The target was a DUF6876 domain-containing protein from Burkholderiaceae.

Target sequence: MSNAQQPITNGNDENRGGSSAPQALTTADDATHLKDGTIDANNLRTALRHFTGTENLYGLGVLFRNAVYTDGVHFLIQSAQCAWFVTDSMAWVAQKVPGRNYDDGFMTVELHPQADGGAELLITDGNGKTLYTQRYTSHTFPLNEGIKLYAVWGETSRGPCWYLMLTSEY

Starting nanobody, numbered sequentially like the target: EVQLVESGGGLVQPGGSLRLSCAASGFTFRNYAMSWVRQAPGKGLEWIGRIDPESITEYNPSLQSLVTISRDNSKNTLYLQMNSLRAEDTATYYCARYDFLTRSFDYWGQGTTVTVSS

The predicted pose of the binder on its target:
């Protein structure tokens, strides 16, 4: 089991409704790995498309009380073993509070694998402005094209927070 | 107070084109996905499509060759371009604000009427 931001008791009560993890995909390993245990990138891409909304929200721990993530991101963390990407991203995003030190309630959160074997974390305002970059000298993300997520500011039963989601769940 | 105001409707001949606008106020427009929805006389609501904050669009498959949704975040304005109009496109056209938490439309405009008639 990945150590990265597992569902916890305060993982979130804001249940959005709609779709959940596909019933045929009861674990990330069943859908995304070859017989020898390696990640099959095409199966991962296909499985990610099934997430078109979220039933559950998951906390990011006590340091990120204003941030949660969706069923799709939960699946991504497990299937791609990418907690390092998610936690690094939200460490920056969660410091931004709309109306205090950020004017909007929307960001893109992107991972861009590089030809040299590294990767770039890129956060934008979704409108052409780069907000933050971070480089990795190596990485384990299984999709060569990387991935784009959305961080969207919204309400929970415990107050407003950032929602990290797959773009298909928006 | 959130307001959405559609404009640009009217009478158009079959085969013609029309561009509708939706002026938004009372909220941070660029943060929201926006949708166009129409209702023909005596019929139910028909979703046309949506555009997200990055200007990525999704369309009703039955309409996707006939419509284009765009937005100008600097003007707080949503647009719907319609081409090759036919009589069945006669409807009241609404813009609506998408709420990702409820996955529904929480604010609607009053609508603008398009009549396609020879």
């Amino acid at each position: 089991m990945s150590n990265a931001q597992q569902p916890i008791t305060n993982g979130n009560d804001e249940n959005r409704g709609g779709s959940s993890a596909p019933q045929a995909l009861t674990t990330a390993d069943d859908a995304t790995h070859l017989k020898d245990g390696t990640i099959d990138a095409n199966n991962l891409r296909t499985a990610l498309r099934h997430f078109t909304g979220t039933e559950n929200l998951y906390g990011l721990g006590v340091l990120f009380r204003n941030a949660v993530y969706t069923d799709g991101v939960h699946f991504l963390i497990q299937s791609a073993q990418c907690a390092w990407f998610v936690t690094d991203s939200m460490a920056w995003v969660a410091q931004k509070v709309p109306g205090r030190n950020y004017d909007d309630g929307f960001m893109t959160v992107e991972l861009h694998p590089q030809a040299d074997g590294g990767a770039e974390l890129l956060i934008t305002d979704g409108n052409g402005k780069t907000l933050y970059t971070q480089r990795y000298t190596s990485h384990t993300f299984p999709l060569n094209e990387g991935i784009k997520l959305y961080a969207v500011w919204g309400e929970t039963s415990r107050g407003p927070c950032w929602y990290l989601m797959l773009t298909s769940e928006y | 107070e959130v307001q959405l105001v559609e404009s640009g409707g009217g009478l158009v001949q079959p085969g013609g084109s029309l561009r509708l606008s939706c002026a938004a106020s009372g909220f941070t427009f660029r943060n929201y996905a926006m949708s166009w929805v129409r209702q023909a006389p005596g019929k139910g609501l028909e979703w046309i499509g949506r555009i997200d904050p990055e200007s990525i669009t999704e369309y009703n498959p039955s309409l996707q060759s006939l419509v284009t949704i765009s937005r100008d975040n600097s003007k707080n304005t949503l647009y719907l371009q319609m081409n090759s109009l036919r009589a069945e496109d006669t409807a009241t056209y609404y813009c609506a604000r998408y709420d990702f938490l409820t996955r529904s439309f929480d604010y609607w405009g009053q609508g603008t009427t398009v009549t396609v008639s020879s």

All structures and changes in binding reported here were computed rather than measured.

Under F100T+L101M, the first trial, predicted binding was far worse than that of the starting design. In the binder's CDR3, F100 had lain against target V152, W153, G154, Y163, M165 and Y170, and L101 against target G154, E155 and Y163. The variant could not be placed reliably. Removing an aromatic ring from this largely hydrophobic surface was a plausible cause, although the edits were not separated.

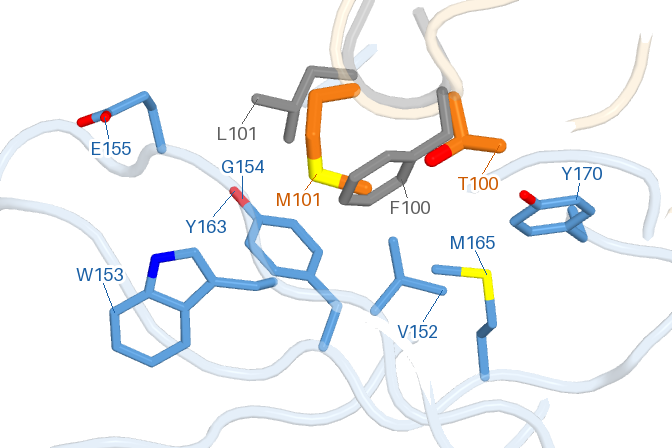
F100T+L101M near target V152, W153, Y163 and Y170, with old side chains in gray, new ones in orange and target residues in blue. Each close-up shows one of several predicted models, with close polar atoms joined by dashes; only those that persist from model to model count as bonds in the text.

The E54D variant's affinity was estimated to be far higher than that of the start, making it the best design so far. The shorter CDR2 side chain kept the salt bridge to target K148 and the hydrogen bond to Y150, but no longer lay near the target's acidic E110. Aspartate probably preserved the attraction while easing repulsion. Binder D52 and N73 also gained packing against target Y150 and N127, respectively.

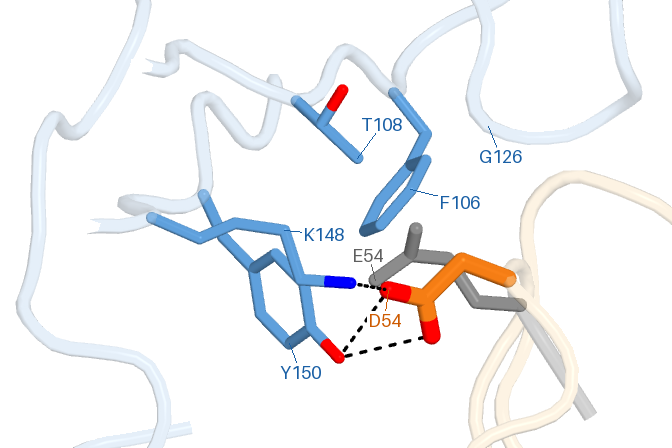
E54D beside target F106, T108, G126, K148 and Y150.

N31I+F105N was predicted to favor binding, and both edits were carried forward. In CDR1, I31 gave up a hydrogen bond to the backbone of target G105 but reached F106, a suitable nonpolar partner. Binder position 105 made no stable target contact before or after. Binder Y98 also replaced R50 in bonding to the backbone of target Y170. Neither edit could be credited alone.

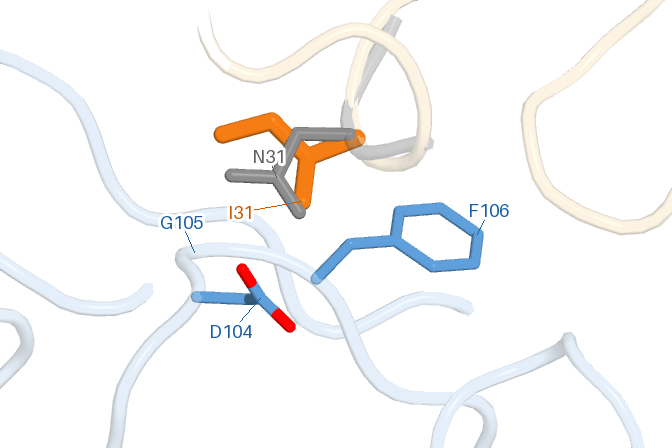
N31I beside target D104, G105 and F106.

The next trial, I56V+R103K, left modelled binding about level with the best design so far and was not retained. In CDR3, lysine reproduced arginine's hydrogen bonds to the backbone of target T52, E169 and Y170, suggesting that either long, basic side chain could serve. In CDR2, V56 only grazed target K148 and Y150, as isoleucine had.

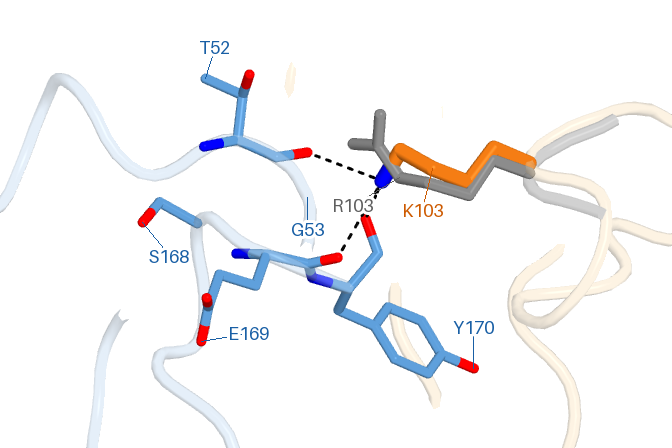
R103K near target T52, E169 and Y170.

Under Y32W+D54S, computed binding was far worse, and the pair was discarded. Binder position 32 remained marginal to target Y170, whereas S54 lost the salt bridge to target K148 and the hydrogen bond to Y150. The binder shifted, and its Y98 no longer bonded to target Y170. The missing charge probably mattered, though the bulkier tryptophan may have contributed.

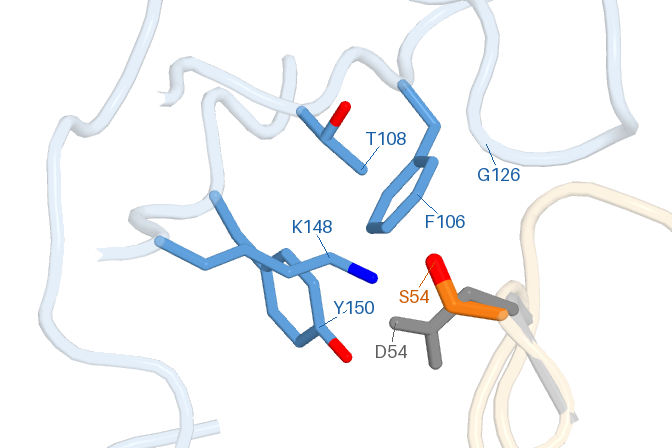
D54S near target K148 and Y150, with the old binder superposed on the new pose.

The R50Y variant's affinity was estimated to be far below that of the best design so far. In CDR2, R50 had only brushed target Y170; the tyrosine instead hydrogen-bonded to target R16 in an altered pose. Binder D54 lost contact with target G126, and binder N73 with target N127, suggesting that the ring was accommodated at the expense of the existing fit.

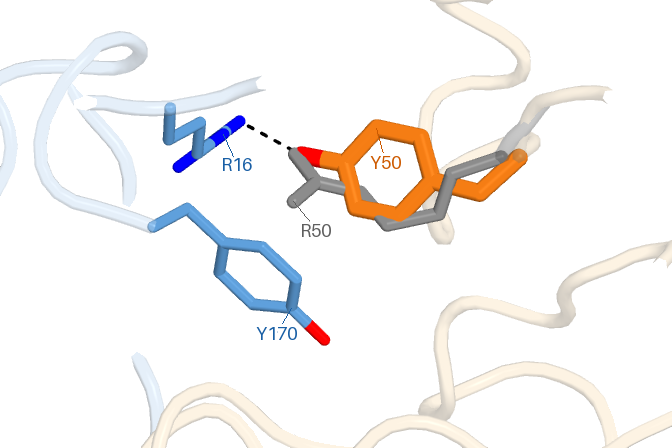
R50Y with target R16 and Y170, the old binder overlaid on the new pose.

R30G+R103S was predicted to disfavor binding strongly and was set aside. In CDR1, R30 had formed a salt bridge with target D104 and a hydrogen bond to the backbone of D125, while binder R103 had bonded to the target backbone. Neither replacement held a stable contact, and the pose moved. Both presumably lacked the necessary reach, but their shares of the loss were unresolved.

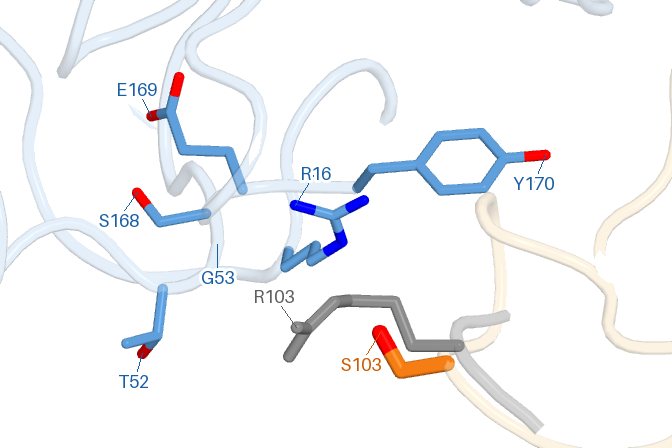
R103S near target T52, G53, E169 and Y170.

Next came Y32F+F100I, which greatly worsened modelled binding and gave no dependable complex. Binder Y32 had scarcely met target Y170, whereas F100 had covered the patch around target W153 and Y163. Although confounded by Y32F, the result suggested that hydrophobicity alone could not replace a broad, flat ring at position 100.

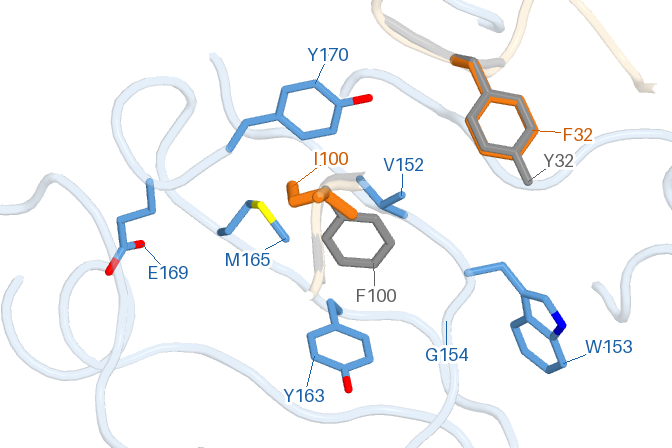
Y32F+F100I near target W153, Y163 and Y170, with the variant superposed on the earlier pose.

Under R50K+D54P, predicted binding was worse than that of the best design so far. Binder K50, like arginine, barely reached target Y170. P54 rested against target F106, G126 and Y150 in a shifted pose, but could supply neither the salt bridge to K148 nor the hydrogen bond to Y150. Its packing apparently did not make up for those losses, though R50K may also have played a part.

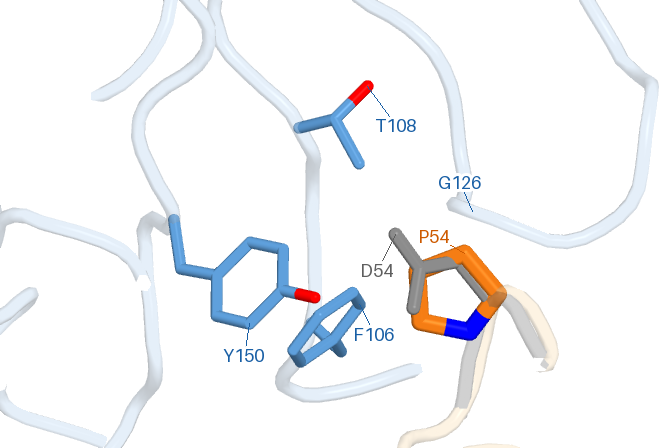
D54P near target F106, G126 and Y150, with the old binder overlaid on the new pose.

The A33G+I56D variant's affinity was estimated to be higher, and it became the best design so far. Where binder I56 had only skirted target K148, D56 formed a salt bridge with it. In CDR1, G33 lost alanine's packing against target Y170 but kept its backbone hydrogen bond to that residue. The pose adjusted, bringing binder R50 against target Y170 and binder D54 against target F106. The added charge pairing was a plausible explanation, but neither edit was tested alone.

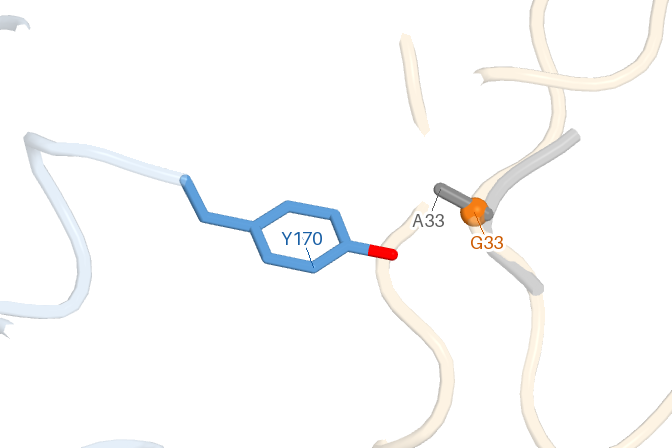
A33G beside target Y170.

P53I+R103L was predicted to disfavor binding sharply, and no reliable pose emerged. In CDR2, P53 had nestled against target F106 and Y170, while binder R103 by then bonded to the backbone of target T52 and touched G53. Isoleucine removed proline's backbone constraint, and leucine's side chain could not donate a hydrogen bond; either might have been responsible.

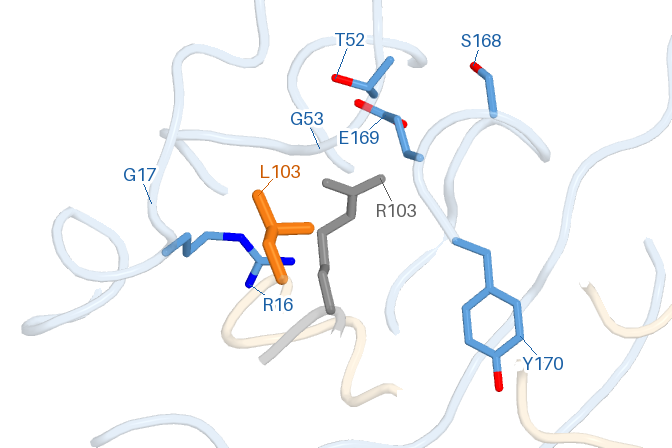
R103L near target T52, G53, E169 and Y170.

The reversion D54E greatly worsened computed binding, so aspartate stayed. Glutamate still paired with target K148, but approached the like charge of E110 and lost the hydrogen bond to Y150. Binder D56 also lost its salt bridge. Together with E54D, this indicated that the site was sensitive to length even when charge was conserved.

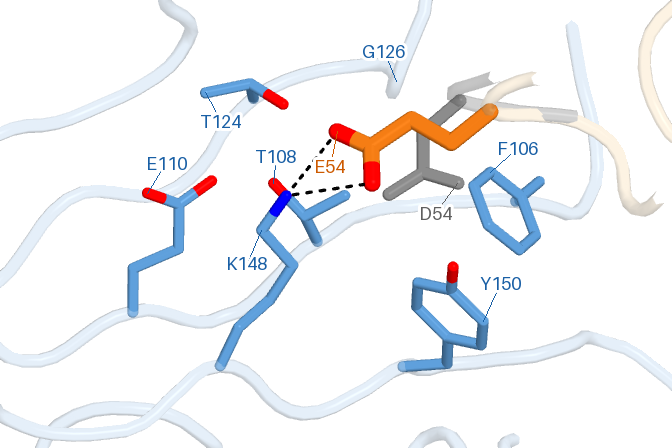
D54E among target T108, E110, K148 and Y150.

Under D54R, predicted binding was far worse than that of the best design so far. Arginine retained packing against target F106, T108, G126 and Y150, but placed a positive charge beside K148. The binder moved, and neither its position 54 nor D56 formed a salt bridge there, consistent with repulsion and excess length.

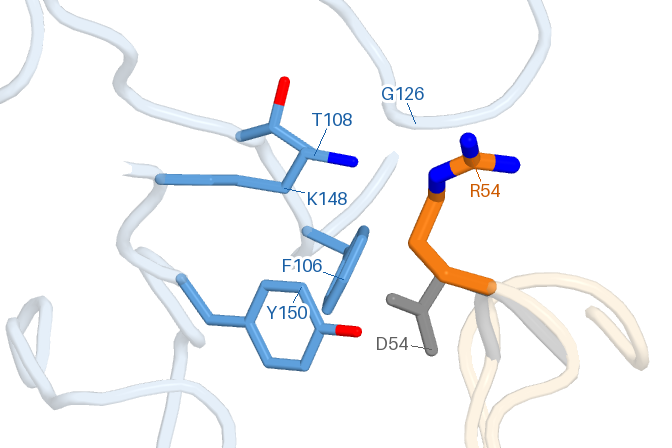
D54R near target F106, K148 and Y150, with the old binder superposed on the new pose.

The P53L variant's affinity was estimated to be far lower, and proline was kept. Leucine contacted target Y150 and V152 as well as F106 and Y170, but the pose changed, drawing binder D54 away from target T108 and G126 and binder R50 away from target Y170. The larger side chain seemed to gain contacts by displacing its neighbors.

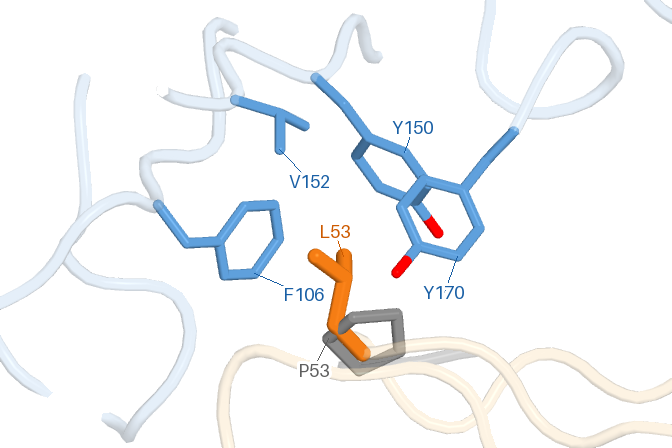
P53L against target F106, Y150, V152 and Y170, with the old binder overlaid on the new pose.

D54T was predicted to disfavor binding and was not adopted. Threonine kept the hydrogen bond to target Y150 in a shifted pose but lost the salt bridge to K148. The penalty was smaller than for glutamate or arginine, suggesting that losing the charge cost less than lengthening the side chain.

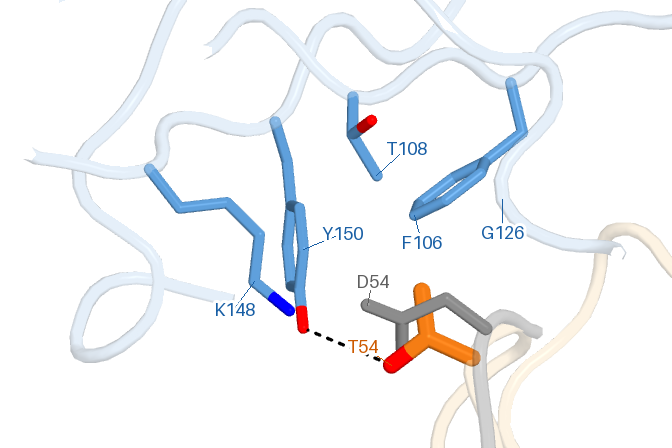
D54T beside target F106, G126, K148 and Y150.

Another trial introduced Y32Q+Y98P, which weakened modelled binding relative to the best design so far. Binder position 32 again stayed peripheral. In CDR3, Y98 had lain against target Y170 and bonded to its backbone, whereas proline made no lasting contact and the binder shifted. This loss offered the likelier explanation, without excluding an effect of Y32Q.

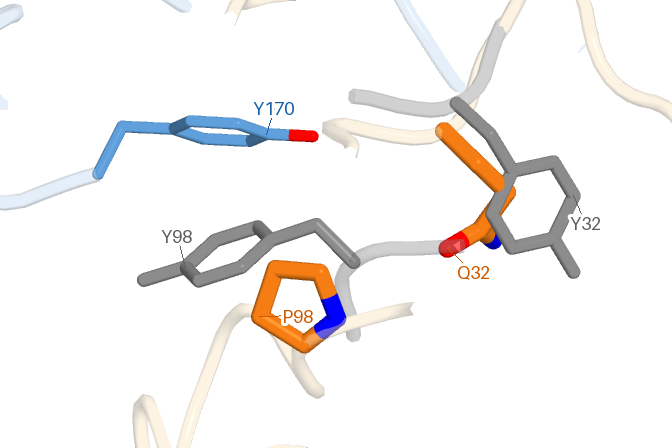
Y32Q+Y98P beside target Y170.

Under P53N, predicted binding was far worse, and the variant had no trustworthy placement from which to read new contacts. A polar amide may have suited target F106 and Y170 poorly. Since the leucine and isoleucine variants had also fared badly, proline's compact, rigid shape probably mattered beyond its nonpolar character.

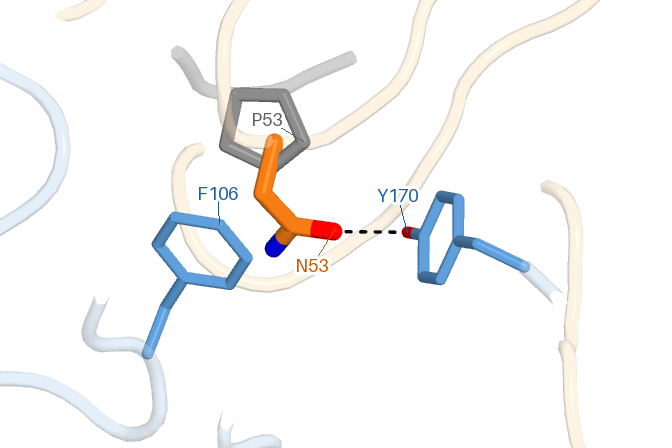
P53N beside target F106 and Y170.

The best design overall carried N31I+A33G+E54D+I56D+F105N. It had a confidently modelled interface and was predicted to bind far better than the start.

Final sequence: EVQLVESGGGLVQPGGSLRLSCAASGFTFRIYGMSWVRQAPGKGLEWIGRIDPDSDTEYNPSLQSLVTISRDNSKNTLYLQMNSLRAEDTATYYCARYDFLTRSNDYWGQGTTVTVSS

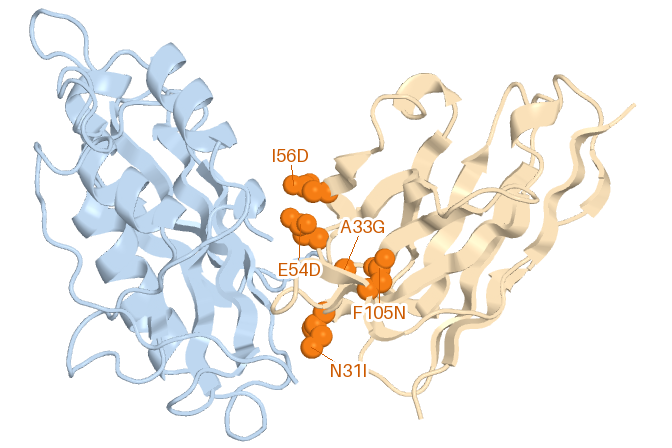
The final complex, with the target in pale blue, the binder in pale orange and side chains differing from the start as orange spheres.

Taken together, the predictions favored a short acid at binder position 54, engaging target K148 and Y150 while staying clear of E110, and proline at binder position 53 against target F106 and Y170. Paired edits gave less direct support for phenylalanine at binder position 100 on the hydrophobic strand surface, tyrosine at 98 against target Y170, arginine at 30 opposite target D104, and arginine or lysine at 103 for bonding to the target backbone. A nonpolar I31, a small G33 and an acidic D56 also belonged to favored combinations in the binder. The predictions argued against long or uncharged residues at binder position 54, tyrosine at 50 and replacement of P53, and, with less certainty, against removing the rings at 98 and 100 or the basic side chains at 30 and 103.